Designing a minibinder against an archaeal Aha1-like protein

The target is an Activator of Hsp90 ATPase homologue 1/2-like C-terminal domain-containing protein from Archaea.

Target sequence: MSKTFAIEQSYYFKSAPEKVFNALTEPKSLERWFLSKAKLVPKKGGSFSFDWIGGYHMTGNVKRFEPNKTVSFSWTDKLESGKVAKTLASFEVSGKGKGTLLRLHHTGFKDPEHFAECSSRWGYYLTNMKSVLDHRTDLRSKYDW

Starting binder: MEKEFVLKVKIKLKKYSKNSKSIEKFVEILKKLAKNPDIDEEIKSILNLEIFILEALLKIKKK

Here is the predicted structure of the unmutated complex.
């Protein structure tokens, strides 16, 4: 059996859990920190269509949805080799103190280079999510990719 | 020392990553952001931690 890798990251937010969860599930909120254009039906089985600055595009479905607690997205990447990699990006939101703990658990990576690159991209974007929600600063506006 | 904004990054890497140029470019961007006076000090702290982790990964790849 092939070995797979999992990304695990955690971030604290000053905002309440509902606001953090909405930033992951509301198209206009996703566009504030992550995407250039978002379409998302926020329920289990709901479709999504994500566009990033620079023209990268992804479609898929919501695999798990618990309001204000959990959302999971099917994650389909086109690799430089031309291969398609299917992974699962899962977010968990919980109260911590007066704010929120966000956990990312992104599973199913078969290629270590893909795993490492995706992990570093999540580091950047989730730091930007914190910058936008906690500090009202979009890092994407300070430097181009 | 633990802070409210502490970023916890867990990377399970047992094998060498082949895309070092992409990671190096990304580190360069993060370093510029970490020096930008318009960015909050809390965010700069997190960026510096991410830079440290990525540079450690790049050091392993060179060996």
């Amino acid at each position: 059996m092939s070995k797979t890798f999992a990304i695990e990251q955690s971030y604290y937010f000053k905002s309440a859990p509902e606001k953090v969860f909405n930033a992951l599930t509301e198209p206009k909120s996703l566009e504030r920190w992550f995407l250039s254009k978002a379409k998302l039906v926020p329920k289990k089985g709901g479709s999504f269509s994500f566009d990033w600055i620079g023209g990268y595009h992804m479609t898929g479905n919501v695999k798990r949805f618990e309001p204000n607690k959990t959302v999971s997205f099917s994650w389909t990447d086109k690799l430089e080799s031309g291969k398609v990699a299917k992974t699962l990006a899962s977010f968990e939101v919980s109260g911590k103190g007066k704010g929120t703990l966000l956990r990312l658990h992104h599973t199913g990576f078969k290629d270590p280079e893909h795993f490492a690159e995706c992990s570093s991209r999540w580091g950047y974007y989730l730091t930007n999510m914190k910058s936008v929600l906690d500090h009202r600063t979009d890092l994407r506006s300070k430097y181009d990719w | 020392m633990e802070k409210e904004f502490v970023l916890k990054v867990k990377i399970k890497l047992k094998k060498y990553s082949k895309n070092s140029k992409s990671i190096e470019k990304f580190v360069e961007i993060l370093k510029k952001l970490a020096k930008n006076p318009d960015i909050d000090e809390e965010i700069k702290s997190i960026l510096n931690l991410e830079i440290f982790i990525l540079e450690a990964l790049l050091k392993i790849k060179k060996k």

All structures and outcomes here are computed predictions, judged at the interface, rather than measurements.

Round 1. Q: The starting binder, our first parent, gets K to G at position 18 and L to T at position 47. K18 grazes target E113, and L47 rests on target T127. How does it fare?
A: It comes out far behind in the prediction, with no reliable placement on the target. A looser loop or a more polar helix face could be responsible. The parent stays.

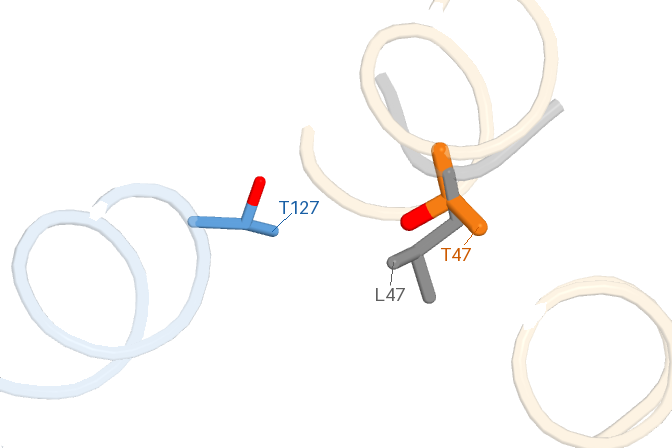
L to T at binder position 47 near target T127, with the old side chain gray, the new one orange and target residues blue. Dashes in these pictures mark polar contacts in a single prediction; the discussion ignores those that don't recur across predictions.

Round 2. Q: What follows from L to I at position 7 and E to A at position 42? L7 contacts target Y11. E42 forms a salt bridge with target K130 and hydrogen-bonds to H135, though it lies near the like-charged D134.
A: This variant is expected to be a much weaker binder and is dropped. Its position is uncertain. Alanine cannot make glutamate's polar bonds, a plausible cause, but the swap at 7 may contribute.

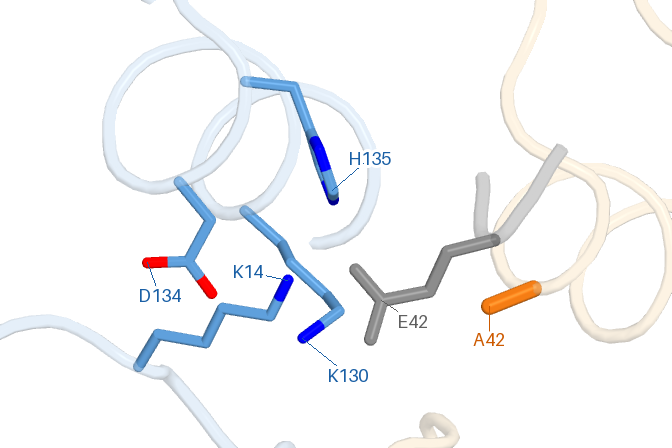
E to A at binder position 42, with target K14, K130, D134 and H135.

Round 3. Q: Loop residue S17 has no steady contact, while E50, in the second helix, lies against target G123 and hydrogen-bonds to T127. What about S to P at position 17 and E to W at position 50?
A: The pair comes out ahead in the prediction and becomes the parent. P17 meets target E113, and W50 lies against Q9 and G123 and hydrogen-bonds to Y11. Binder I23 also gains contact with target A116. Glycine probably leaves room for the broad ring, and proline may steady the loop, so the credit is shared.

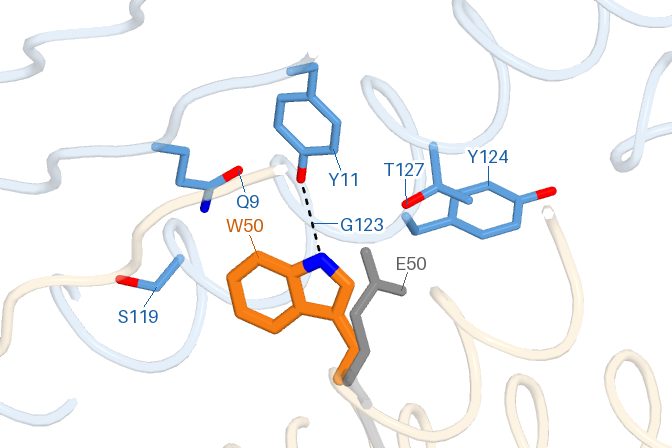
E to W at binder position 50, with target Q9, Y11, S119, G123, Y124 and T127.

Round 4. Q: K8 brushes target E8, and K32 leans on target Y143. What do K to I at position 8 and K to Q at position 32 do?
A: The prediction is about level, so the parent stays. I8 only skims target E8, Q9 and S10. Q32 keeps the Y143 contact and hydrogen-bonds to the backbone of target D144. Neither positive charge seems essential.

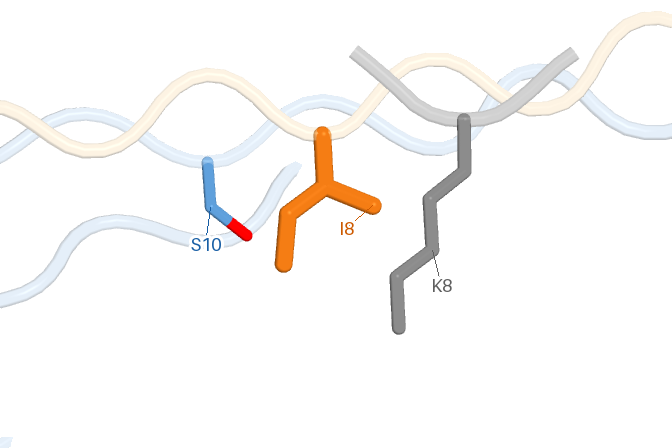
K to I at binder position 8 near target S10, with the old binder laid onto the new pose.

Round 5. Q: I29, in the first helix, sits against target Y143 and W145, and W50 touches target Q9, Y11 and G123. How do I to A at position 29 and W to N at position 50 compare?
A: A weaker binder is expected, and the parent is kept. A29 still touches both rings. N50 hydrogen-bonds to target T127 and the G123 backbone but loses Q9 and Y11. Both side chains shrink, so they probably bury less surface.

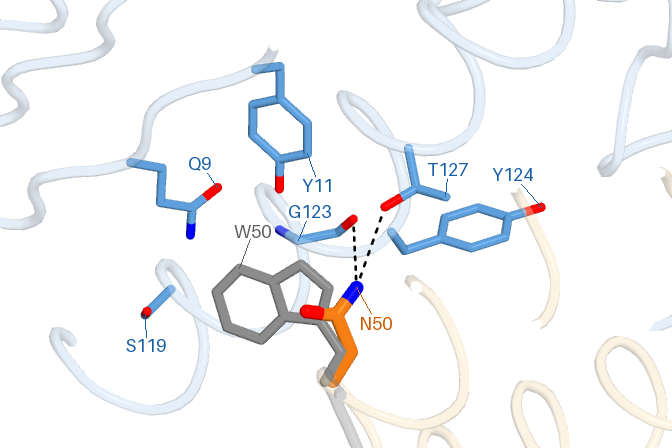
W to N at binder position 50, with target Q9, Y11, S119, G123, Y124 and T127.

Round 6. Q: Next come I to N at position 29, beside target Y143 and W145, and I to M at position 43, nestled among target K130, S131, H135 and L139. What is the result?
A: The variant falls far behind in the prediction, lacks a trustworthy pose and is discarded. Asparagine may be too polar for the aromatic patch, or methionine may fit isoleucine's niche poorly.

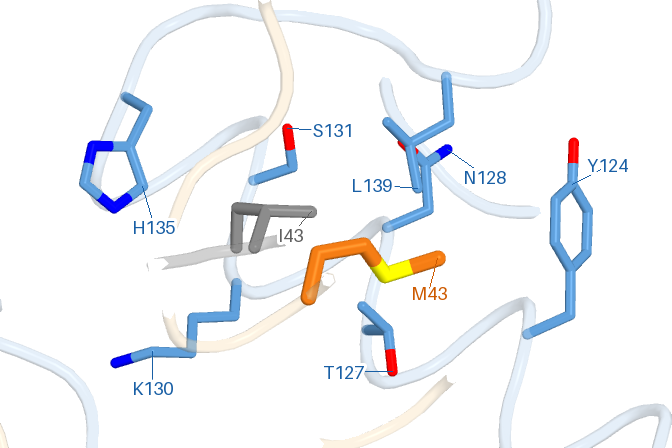
I to M at binder position 43, laid onto the parent's pose, with target Y124, T127, N128, K130, S131, H135 and L139.

Round 7. Q: D38 forms a salt bridge with target K142, and E42 bonds to target K130 and H135. What happens with D to L at position 38 and E to R at position 42?
A: Much weaker binding is predicted, with no dependable docking, so the parent remains. Both salt bridges become impossible, and arginine might repel K130. As in round 2, removing E42 accompanies a large loss, again alongside another swap.

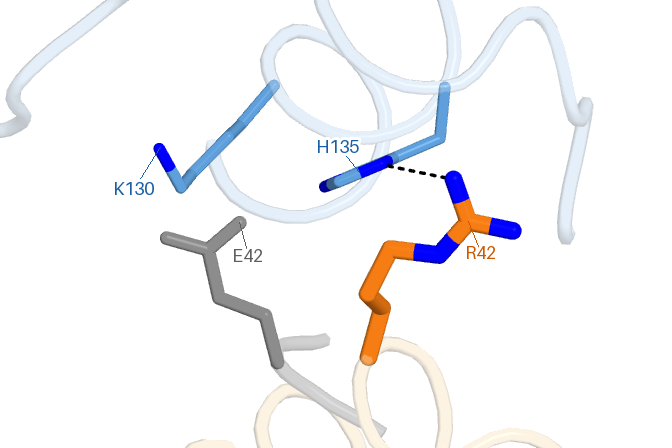
E to R at binder position 42, with target K130 and H135.

Round 8. Q: I43 contacts target K130, S131, H135 and L139, and L47 contacts target T127. How does the design take I to T at position 43 and L to I at position 47?
A: It lands far behind in the prediction and is set aside. T43 retains only L139, while I47 just grazes T127 and L139. The smaller, more polar threonine probably underfills the niche.

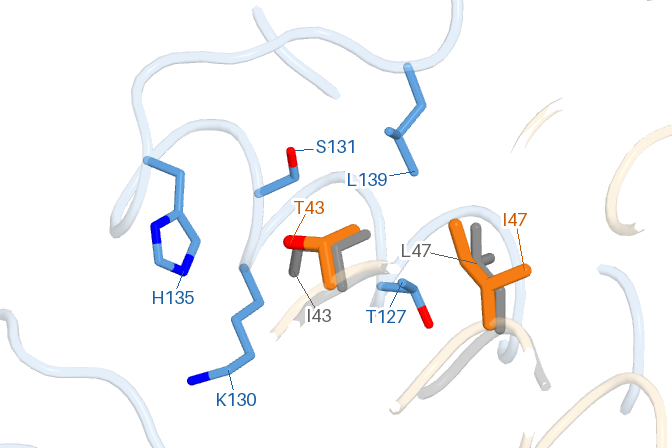
I to T at binder position 43 and L to I at 47, with target T127, K130, S131, H135 and L139.

Round 9. Q: I23 rests on target A116 and E117, and loop residue N36 brushes target K142. What comes of I to Y at position 23 and N to F at position 36?
A: This design is expected to be a stronger binder and becomes the parent. Y23 keeps A116, and F36 lies against K142, whose long carbon chain may suit a ring. Binder S20 gains a hydrogen bond to target E113 and binder K25 reaches target W145, while binder L47 loosens from T127. Either swap could drive the gain.

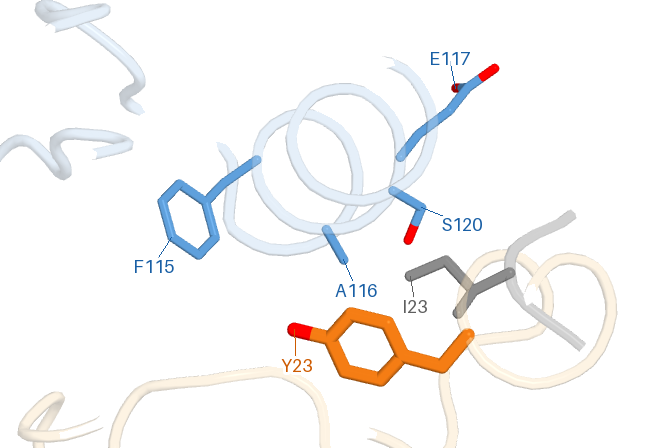
I to Y at binder position 23, with target F115, A116, E117 and S120.

Round 10. Q: K8 and L47 only graze target E8 and T127, respectively. What is the effect of K to I at position 8 and L to I at position 47?
A: Predicted binding is essentially unchanged, and the parent stays. I8 skims target S10 and L101, and I47 has no steady contact. This tolerance points toward position 43 as the trouble in round 8, although the parent differs.

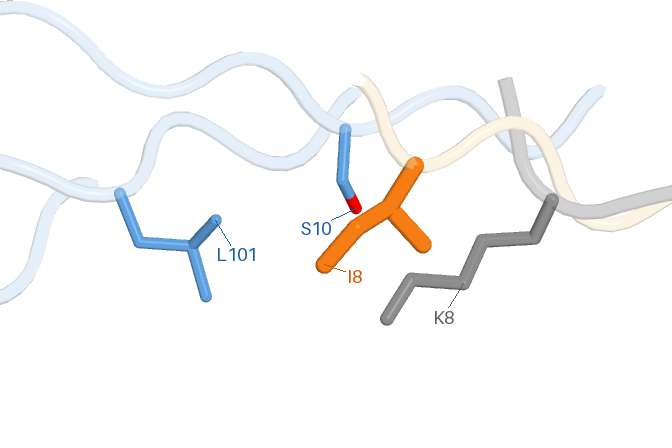
K to I at binder position 8 near target S10 and L101, with the old binder laid onto the new pose.

Round 11. Q: K8 still brushes target E8, and K32 now hydrogen-bonds to target Y143. How does this parent respond to K to I at position 8 and K to Q at position 32?
A: The two designs are roughly tied in the prediction, so neither swap is kept. I8 stays peripheral, and Q32 touches Y143 without the hydrogen bond, which therefore seems dispensable.

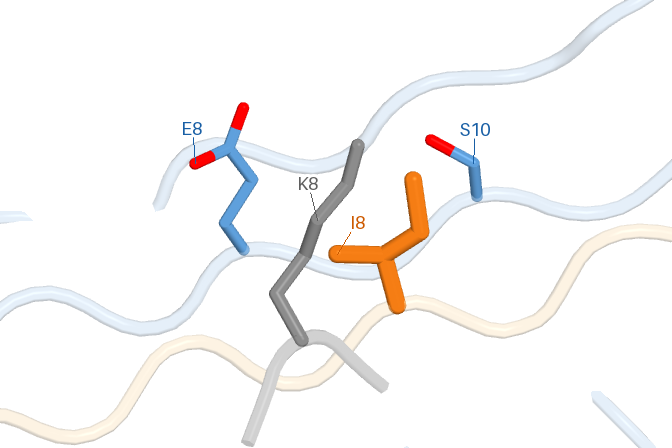
K to I at binder position 8, with target E8 and S10.

Round 12. Q: E2 has no steady contact, and L47 is marginally in touch with target T127. What about E to L at position 2 and L to V at position 47?
A: The prediction hardly moves, and the parent stands. L2 finds no partner, and V47 still grazes T127. Both sites probably contribute little to this interface.

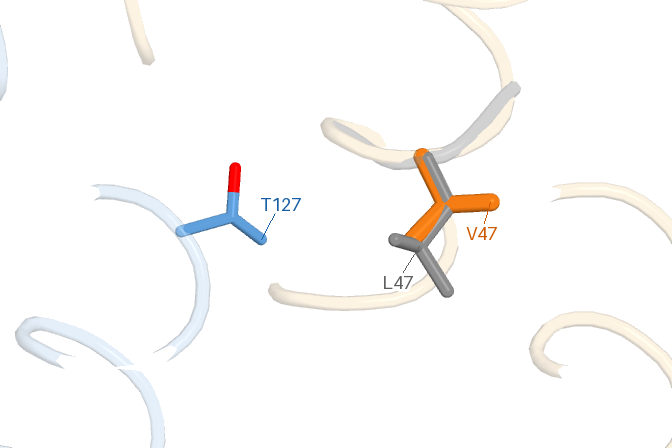
L to V at binder position 47, with target T127.

Round 13. Q: V6 skims target S10, while L33 sits among target Y124, L139 and Y143. Where do V to Q at position 6 and L to Q at position 33 lead?
A: The variant comes out behind in the prediction and is dropped. Q6 has no steady contact, and Q33 keeps Y124 and L139 but loses Y143. Binder K32 and D38 also lose their polar bonds to target Y143 and K142. A polar amide in this hydrophobic patch is the likelier cause.

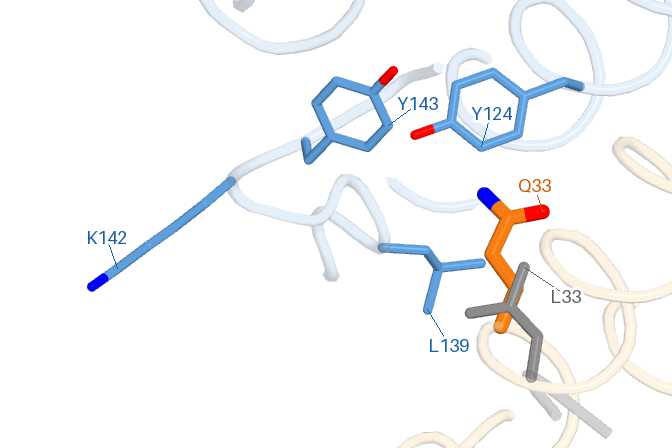
L to Q at binder position 33, with target Y124, L139, K142 and Y143.

Round 14. Q: K15 brushes target K3 and F5, and F36 leans on target K142. What do K to Q at position 15 and F to Q at position 36 bring?
A: The result is expected to be a weaker binder, so the parent holds. Q15 skims target F5, A6 and F115. Q36 touches target Y143 instead of K142, and binder I29 and K32 lose interactions with Y143. That rearrangement may explain the decline.

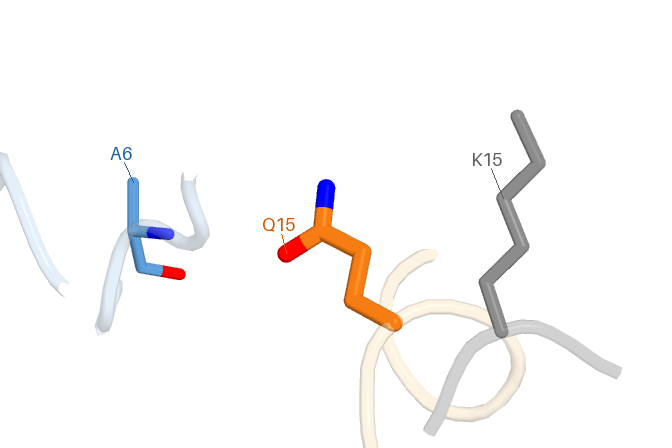
K to Q at binder position 15 near target A6, with the old binder laid onto the new pose.

Round 15. Q: With K15 again near target K3 and F5, and F36 against target K142, what about K to D at position 15 and F to E at position 36?
A: They finish about even with the parent in the prediction and are not adopted. D15 forms a salt bridge with target K3 and contacts F5, while E36 touches K142 and Y143. Binder V6 and K10 gain backbone hydrogen bonds to target Y12 and E8. These gains may offset losing the ring, or position 36 may simply need to reach K142.

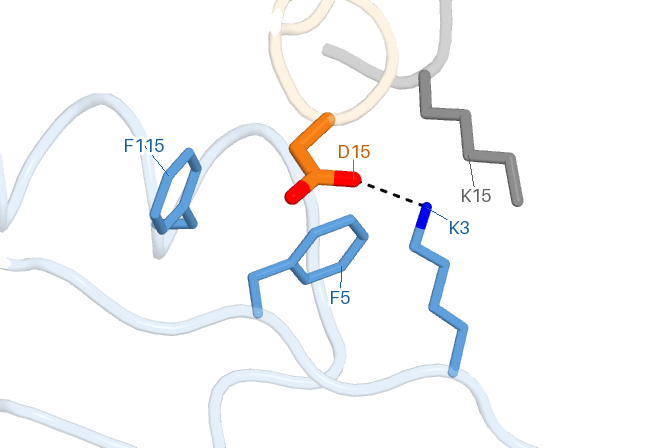
K to D at binder position 15, with target K3, F5 and F115.

Round 16. Q: Neither binder K14, in a loop, nor K61, in the second helix, steadily touches the target. What follows from K to E at position 14 and K to M at position 61?
A: The pair comes out ahead in the prediction and is kept. Neither new residue makes a steady contact, so the contacts do not explain the gain.

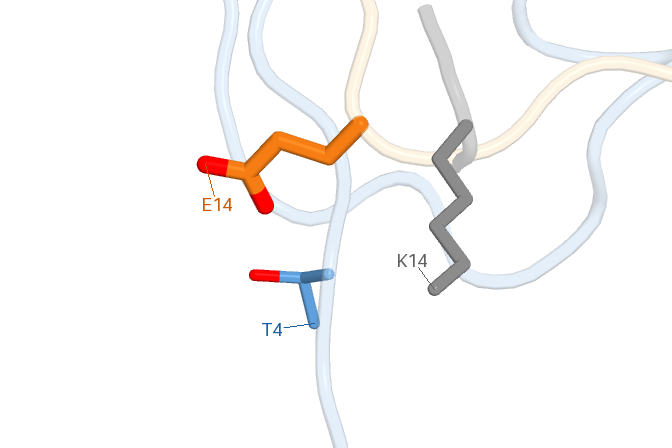
K to E at binder position 14 near target T4, with the old binder laid onto the new pose.

The round 16 design is the best overall, carrying E14, P17, Y23, F36, W50 and M61. It comes out far ahead of the start in the prediction, with a confidently modelled interface.

Final binder: MEKEFVLKVKIKLEKYPKNSKSYEKFVEILKKLAKFPDIDEEIKSILNLWIFILEALLKIMKK

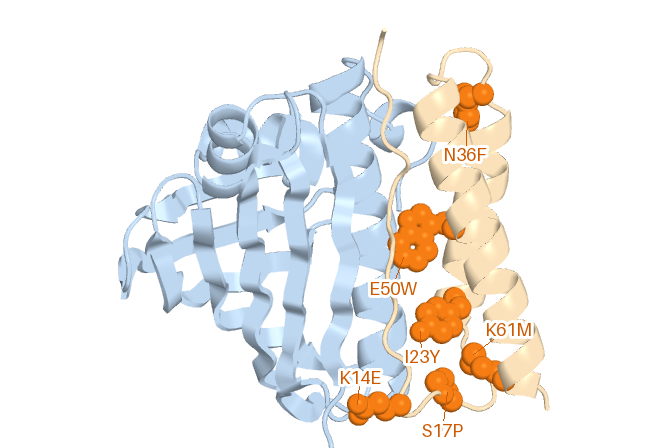
The final complex, with the target pale blue, the binder pale orange and side chains that differ from the start as orange spheres.

What does this target want from a binder? The predictions favor sizeable hydrophobic side chains on the first helix, with binder F26, I29 and L33 covering the patch formed by target Y124, L139, Y143 and W145. On the second helix, they favor isoleucine at 43, between target K130, S131, H135 and L139, and a large ring at 50, over target Q9 and G123. They also favor keeping the acids, with binder D38 at target K142 and E42 at target K130 and H135.

Binder P17, Y23 and F36 arrive in favorable pairs, though glutamate can replace F36 when D15 accompanies it. Binder positions 2, 8 and 32 look tolerant, as does 47 for isoleucine or valine in the later parent.

The predictions argue against small or polar residues at 29, 33 and 43, methionine at 43, asparagine at 50, and removing or reversing the charges at 38 and 42. Because every swap comes with a partner, these preferences for single positions remain inferences.